Scientist: The target is a STAS/SEC14 domain-containing protein from Acetobacteraceae, possibly just one domain of it: MLVMELLRDRGIVVLEPDGPLAAGDFDRLAALVDPYLEEVGELRGLIIDTRSFPGWDGLEGLLAHGRFVRGHAARVKRVAIVTDSDLAGMLARVAGAILPPEIRRFDSGQLEQAHAWILGDGAPGPSTPRETSP

The starting design is an 88-residue minibinder: DYYYDYDYYYYYLYYFFDYFDDYDGDYRFRYFRRLLLRYRRLGPRNPRIRRELRRFVRRMLPRLYRKAKRNPNDLSPPEMVFLFAFYP

Structure prediction before any mutation:
Amino acid sequence: MLVMELLRDRGIVVLEPDGPLAAGDFDRLAALVDPYLEEVGELRGLIIDTRSFPGWDGLEGLLAHGRFVRGHAARVKRVAIVTDSDLAGMLARVAGAILPPEIRRFDSGQLEQAHAWILGDGAPGPSTPRETSP
Amino acid sequence: DYYYDYDYYYYYLYYFFDYFDDYDGDYRFRYFRRLLLRYRRLGPRNPRIRRELRRFVRRMLPRLYRKAKRNPNDLSPPEMVFLFAFYP
Repeated sequence: MLVMELLRDRGIVVLEPDGPLAAGDFDRLAALVDPYLEEVGELRGLIIDTRSFPGWDGLEGLLAHGRFVRGHAARVKRVAIVTDSDLAGMLARVAGAILPPEIRRFDSGQLEQAHAWILGDGAPGPSTPRETSP
Repeated sequence: DYYYDYDYYYYYLYYFFDYFDDYDGDYRFRYFRRLLLRYRRLGPRNPRIRRELRRFVRRMLPRLYRKAKRNPNDLSPPEMVFLFAFYP
């Protein structure tokens, strides 16, 4: 199952897998995102907050996942993967080389840094707050 | 044309399968990685390597689809990436 929230004021969707991903999860995700994309034109960011990859609930879940990526990737600017998985980090690096969004991995506990990166104007890595300037 | 889409994938997938070779010694994807390396060096100007790549994809997809139909969570990372890249 997939917990999802659209932060409309930021243009960010936050995803939290809570068990194997089913086709219905991606139907709900499309229903959440598609009206926003129709209105705004693009999603500023997608945050995937997961300790490990949850897997799929059957073939239909896998296929729906692939269709969602192909149908939406060009309209997402940044994808943050918040995880402790080295495998997820590797996949993020390689996916960032071939998919339209910028894709970056963050360690668990860096969820706020993932938000900051998506909202930042292309800054390299998380910024250190300072009174006067970055 | 699907061939144009696959050419984009062939060019960049080398990095995926080169990386997976370090973590997963699957001989099928070691072979595919070598085909991708030749594609990167020879490109669209070599119809033989393009045919070899298409033949490999056409043979592998049904096998991975059947594996995923039984249990998609049995897919290895290279199998998952291959299926996402080439399954319509």

Where do they meet?

Colleague: On a largely hydrophobic, helical surface. The binder's first helix lies along the target's Met90, Val94 and Ile98, while its third and fourth helices and the intervening loop cover the stretch from Gly55 to Arg70. All structures here are computed, and each binding change reflects a model's assessment of the interface, not a measurement.

Scientist: What does the substitution Tyr65Phe do in the binder's third helix?

Colleague: Predicted binding is essentially unchanged, so Tyr65 stays. Both rings rest on the target's Leu59, suggesting the hydroxyl is dispensable. Phenylalanine also reaches Leu63, while binder Phe84 loses a backbone hydrogen bond to target Arg70.

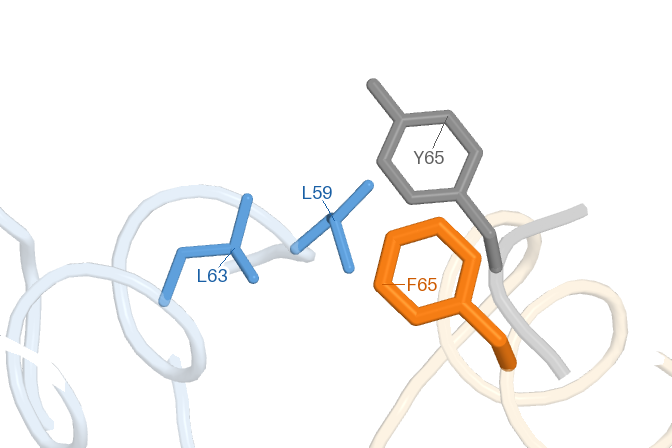
Tyr65Phe beside Leu59 and Leu63, with the old side chain gray, the new one orange and target residues blue. Each close-up shows one of several predicted models, with close polar atoms joined by dashes; the text follows the consensus of the predictions, so the two can differ.

Scientist: And Tyr12Val, in the first helix?

Colleague: That variant is predicted to bind more tightly and becomes the working design. Tyrosine lay against the target's Ile98, which valine only grazes. Contacts alone don't explain the gain, though a smaller side chain may let the helix settle more comfortably.

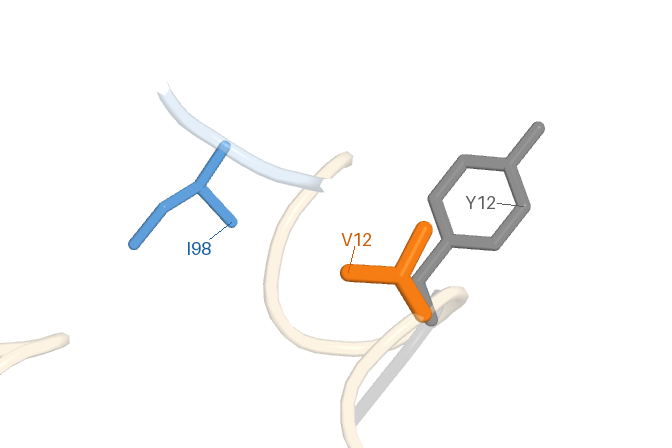
Tyr12Val near target Ile98, with the old binder overlaid on the new pose.

Scientist: What about Pro88Leu, at the C-terminus?

Colleague: It brings a predicted gain and is kept. Proline hardly reached the target's Arg70, whereas leucine rests on Gly66, and binder Phe84 picks up target Trp56 and Leu62. Glycine has no side chain, so it probably leaves room for leucine to fill.

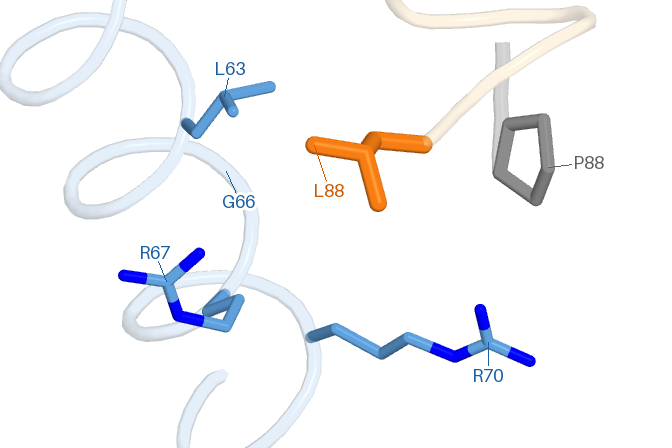
Pro88Leu with target Leu63, Gly66, Arg67 and Arg70.

Scientist: How does Tyr65Lys fare?

Colleague: The predicted effect is strongly negative, so tyrosine stays. Its ring covered the target's Leu59, but with lysine the model cannot place the binder reliably. A charged, flexible chain is presumably a poor replacement for an aromatic ring there.

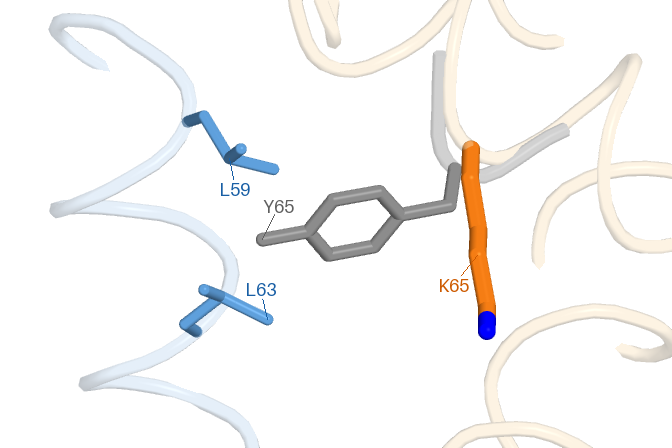
Tyr65Lys with target Leu59 and Leu63.

Scientist: And Tyr87Ala, in the fourth helix?

Colleague: It is computed to be unfavorable and is dropped. Tyrosine only brushed the target's Leu63, and alanine makes a backbone hydrogen bond to Arg70. However, binder Pro72 loses target Leu62, and Pro77 loses Leu87 and Met90, so the ring may help seat this whole region.

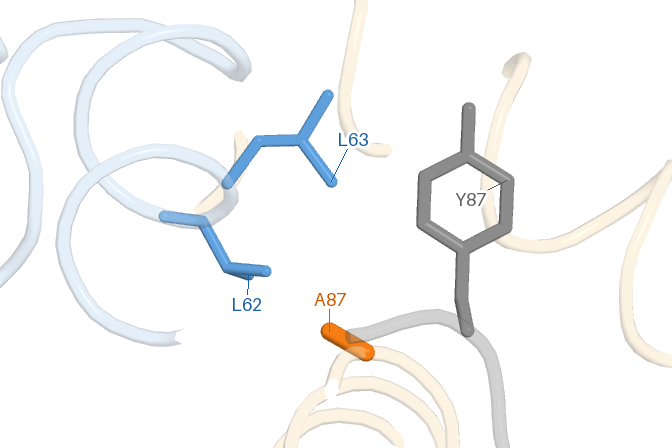
Tyr87Ala near target Leu62 and Leu63, with the old binder overlaid.

Scientist: What happens with Phe16Val, in the first helix?

Colleague: A large predicted gain, and it joins the working design. Phenylalanine spanned the target's Arg93, Val94 and Ala97, while valine touches only Val94. Binder Tyr9 trades its Ile98 contact for a hydrogen bond to Arg70, Tyr8 shifts its hydrogen bond from Ala97's backbone to Ile98's, and Tyr19 reaches Arg93. Removing bulk seems to let these neighbors fit better.

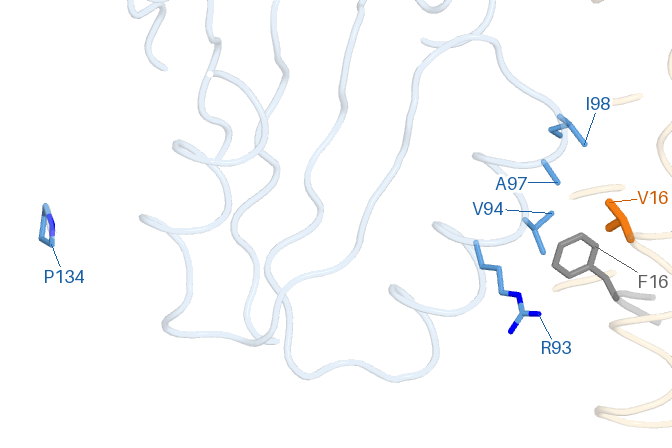
Phe16Val with target Arg93, Val94, Ala97 and Ile98.

Scientist: And Phe84Met, in the fourth helix?

Colleague: It is predicted to bind more weakly, so Phe84 remains. The ring contacts the target's Gly66, Val69, Ile98 and Leu99, with a backbone hydrogen bond to Arg70. Methionine instead lies against Leu62, His65 and Gly66, and binder Tyr9 also loses Arg70. A broad ring apparently bridges the two target helices better.

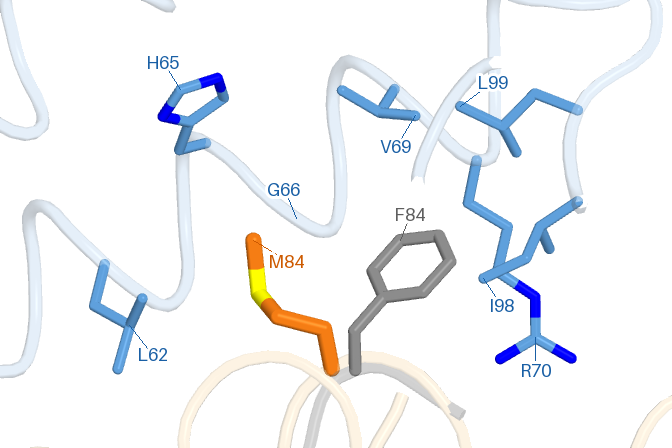
Phe84Met with target Leu62, His65, Gly66, Val69, Arg70, Ile98 and Leu99.

Scientist: What does Tyr11Lys do?

Colleague: The predicted effect is neutral, and it isn't kept. Neither side chain at this first-helix position steadily touches the target, which probably explains why a charge is tolerated.

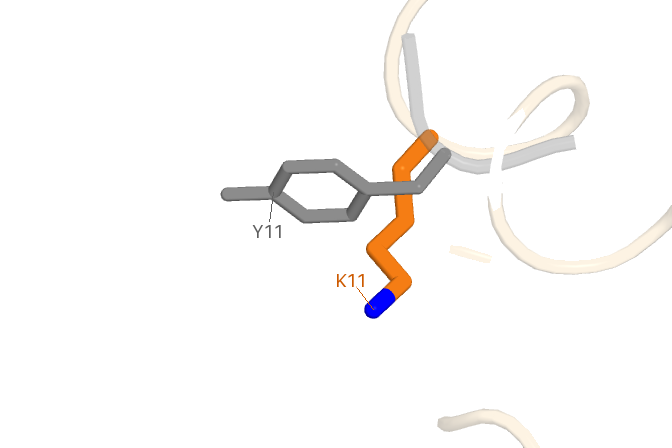
Tyr11Lys, with no target residue close enough to draw.

Scientist: And Pro47Arg, in the third helix?

Colleague: Predicted binding stays about level, so the working design is unchanged. Neither proline nor arginine makes a lasting target contact.

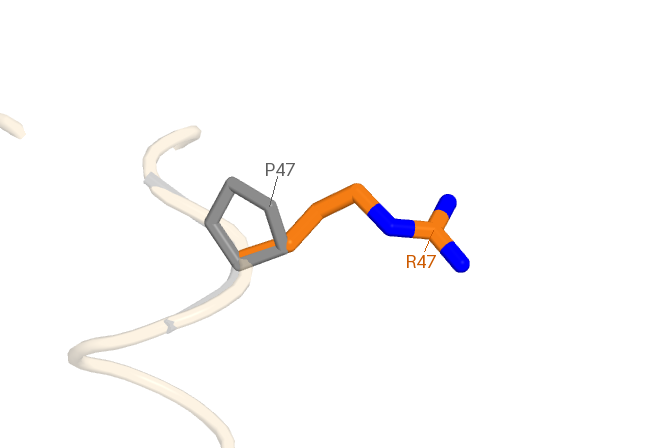
Pro47Arg, with no target residue nearby.

Scientist: What about Tyr87Ala now that Val16 is in place?

Colleague: It gives a large predicted loss and is discarded. Here tyrosine sits firmly against the target's Leu63, and alanine has no steady contact. Binder Tyr8 and Tyr9 also lose their hydrogen bonds. The ring may matter more now that it is better seated.

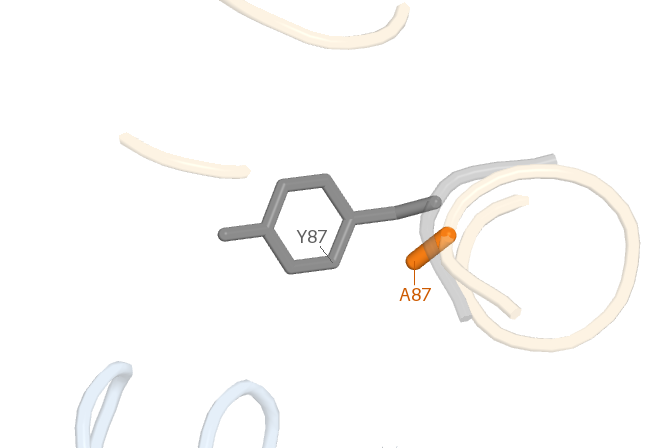
Tyr87Ala with the old binder overlaid and no target residue nearby.

Scientist: And Pro72Ile, in the loop after the third helix?

Colleague: That is computed to be highly unfavorable, so proline stays. Isoleucine touches the same target residues, Trp56, Gly58 and Leu62, but the binder shifts and the Tyr8 and Tyr9 hydrogen bonds disappear. Proline's constrained backbone may hold the loop in shape.

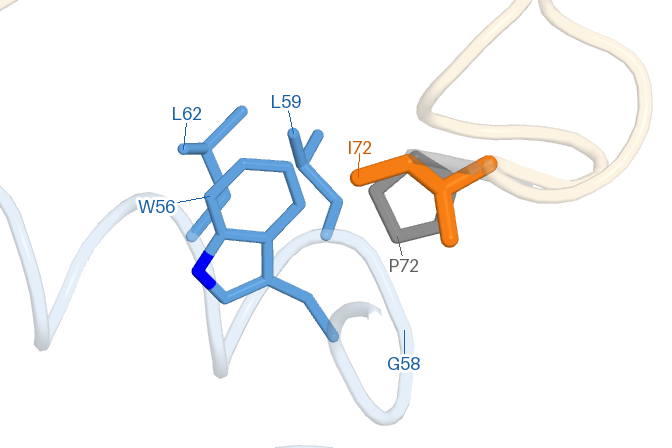
Pro72Ile with target Trp56, Gly58, Leu59 and Leu62.

Scientist: How about Tyr6Asp, in the first helix?

Colleague: It is predicted to bind much more weakly and is set aside. Neither residue steadily contacts the target, yet binder Tyr8 and Phe84 lose Ile98, and Tyr19 loses Arg93. The cause looks indirect, perhaps a disturbance of the binder's own fold.

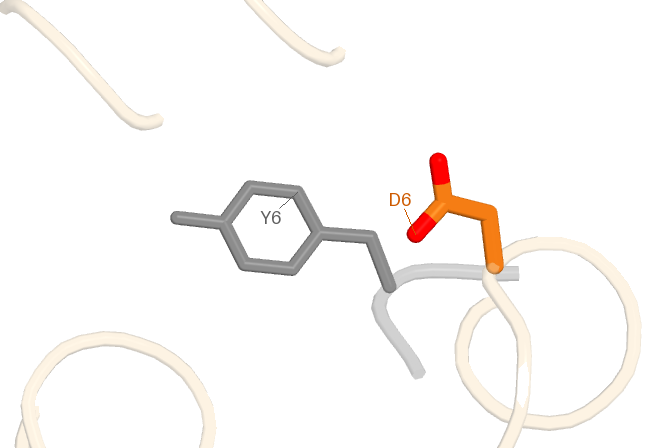
Tyr6Asp with the old binder overlaid and no target residue nearby.

Scientist: And Tyr19Phe, further along that helix?

Colleague: There is no appreciable predicted change, and Tyr19 stays. Either ring lies across the target's Met90, Arg93 and Val94, so the aromatic surface seems to count more than the hydroxyl.

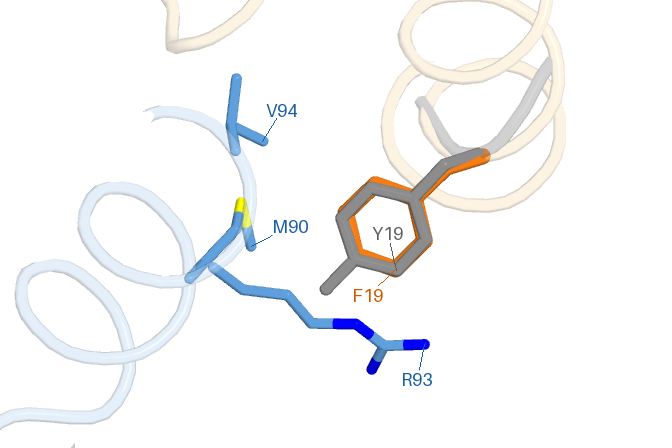
Tyr19Phe with target Met90, Arg93 and Val94.

Scientist: What does the reversal Leu88Pro do?

Colleague: The predicted effect is strongly negative, so leucine remains. It rests on the target's Gly66 and hydrogen-bonds through its backbone to Arg70. Proline keeps neither contact, and binder Tyr9 loses Arg70 too. Proline's rigidity probably prevents the terminus from lying along this helix.

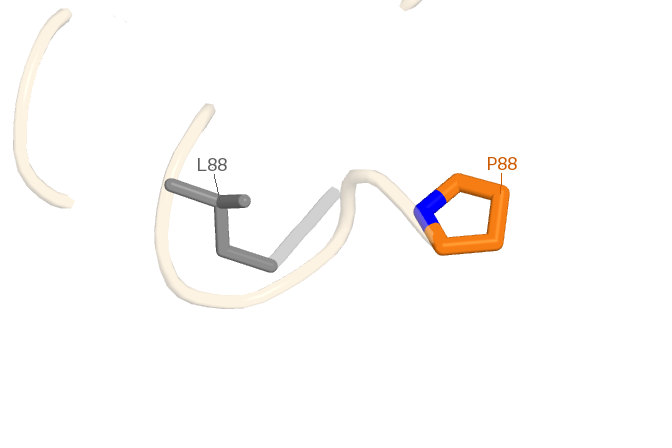
Leu88Pro with the old binder overlaid and no target residue nearby.

Scientist: And Arg54Asp, in the third helix?

Colleague: A large predicted loss, so it is left out. Neither residue has a steady target contact, though the Tyr8 and Tyr9 hydrogen bonds vanish and binder Phe84 leaves target Val69. Local contacts offer no explanation, but aspartate reverses the charge and suits helices poorly.

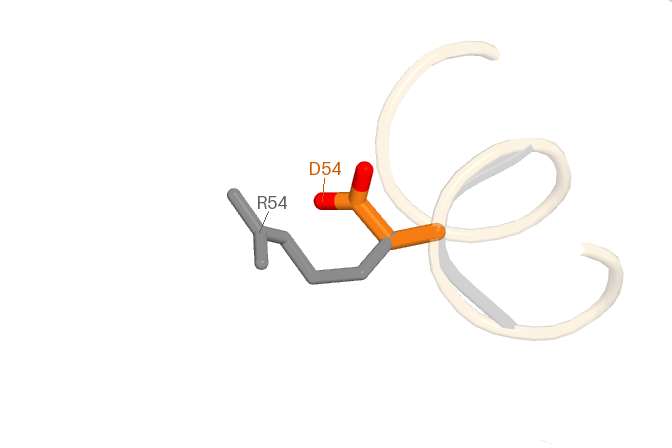
Arg54Asp with the old binder overlaid and no target residue nearby.

Scientist: What about Pro72Leu?

Colleague: It is predicted to bind far more weakly, and Pro72 stays. Leucine keeps the target's Trp56 and Gly58 but loses Leu62. As with isoleucine, the binder moves and the Tyr8 and Tyr9 hydrogen bonds break, suggesting that hydrophobicity cannot replace proline's shape.

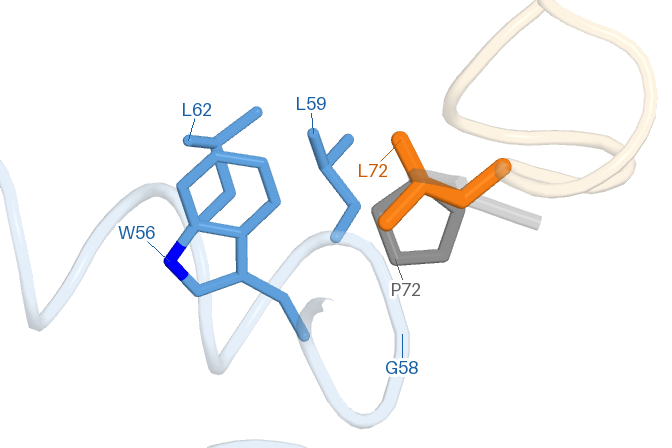
Pro72Leu with target Trp56, Gly58, Leu59 and Leu62.

Scientist: And Leu88Val?

Colleague: It is computed to be about neutral, so the working design keeps leucine. Valine preserves the contact with target Gly66 and the backbone bond to Arg70, and adds Arg67. Either aliphatic side chain appears to serve.

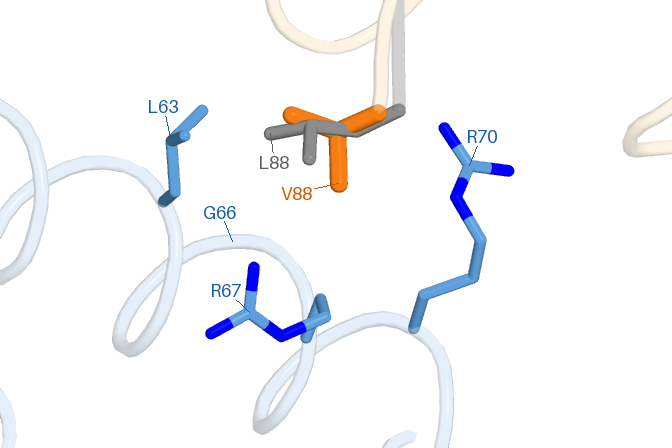
Leu88Val with target Leu63, Gly66, Arg67 and Arg70.

Scientist: How does Val12Glu fare?

Colleague: It is computed to be very unfavorable, and valine stays. Valine only skims the target's Ile98, whereas glutamate forms a salt bridge with Arg93 and touches Ala97. But the binder shifts, Tyr19 loses Arg93, and the Tyr8 and Tyr9 hydrogen bonds go. The new charge pair may pull the helix out of position.

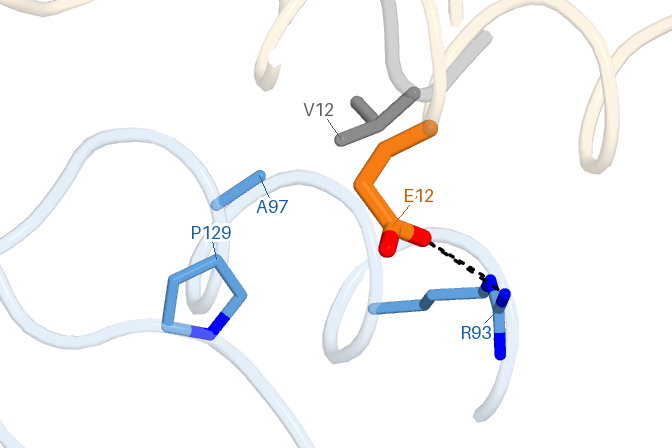
Val12Glu with target Arg93 and Ala97, and the old binder overlaid.

Scientist: Which design comes out best overall?

Colleague: The one carrying Tyr12Val+Phe16Val+Pro88Leu. It is predicted to bind much more tightly than the start, with a confidently modelled interface: DYYYDYDYYYYVLYYVFDYFDDYDGDYRFRYFRRLLLRYRRLGPRNPRIRRELRRFVRRMLPRLYRKAKRNPNDLSPPEMVFLFAFYL

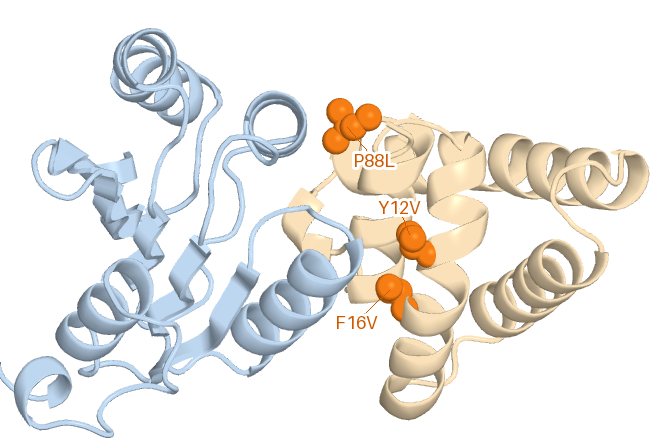
The final complex, with the target pale blue, the binder pale orange and the substituted side chains as orange spheres.

Scientist: So what does this target want from a binder?

Colleague: The predictions favor small hydrophobic side chains at binder positions 12 and 16, facing the target's Ile98 and Val94, in a fit that lets Tyr8 hydrogen-bond to Ile98's backbone and Tyr9 to Arg70. They favor aromatic rings at 19 over Met90, at 65 over Leu59, at 84 between the target helices and at 87 against Leu63. Position 72 is best as proline beside Trp56, and 88 as leucine or valine over Gly66.

They disfavor large rings at 12 and 16, glutamate at 12, lysine at 65, methionine at 84, alanine at 87, leucine or isoleucine at 72, and proline at 88. Away from the interface, positions 11 and 47 tolerate a positive charge, but aspartate at 6 or 54 brings a large predicted loss.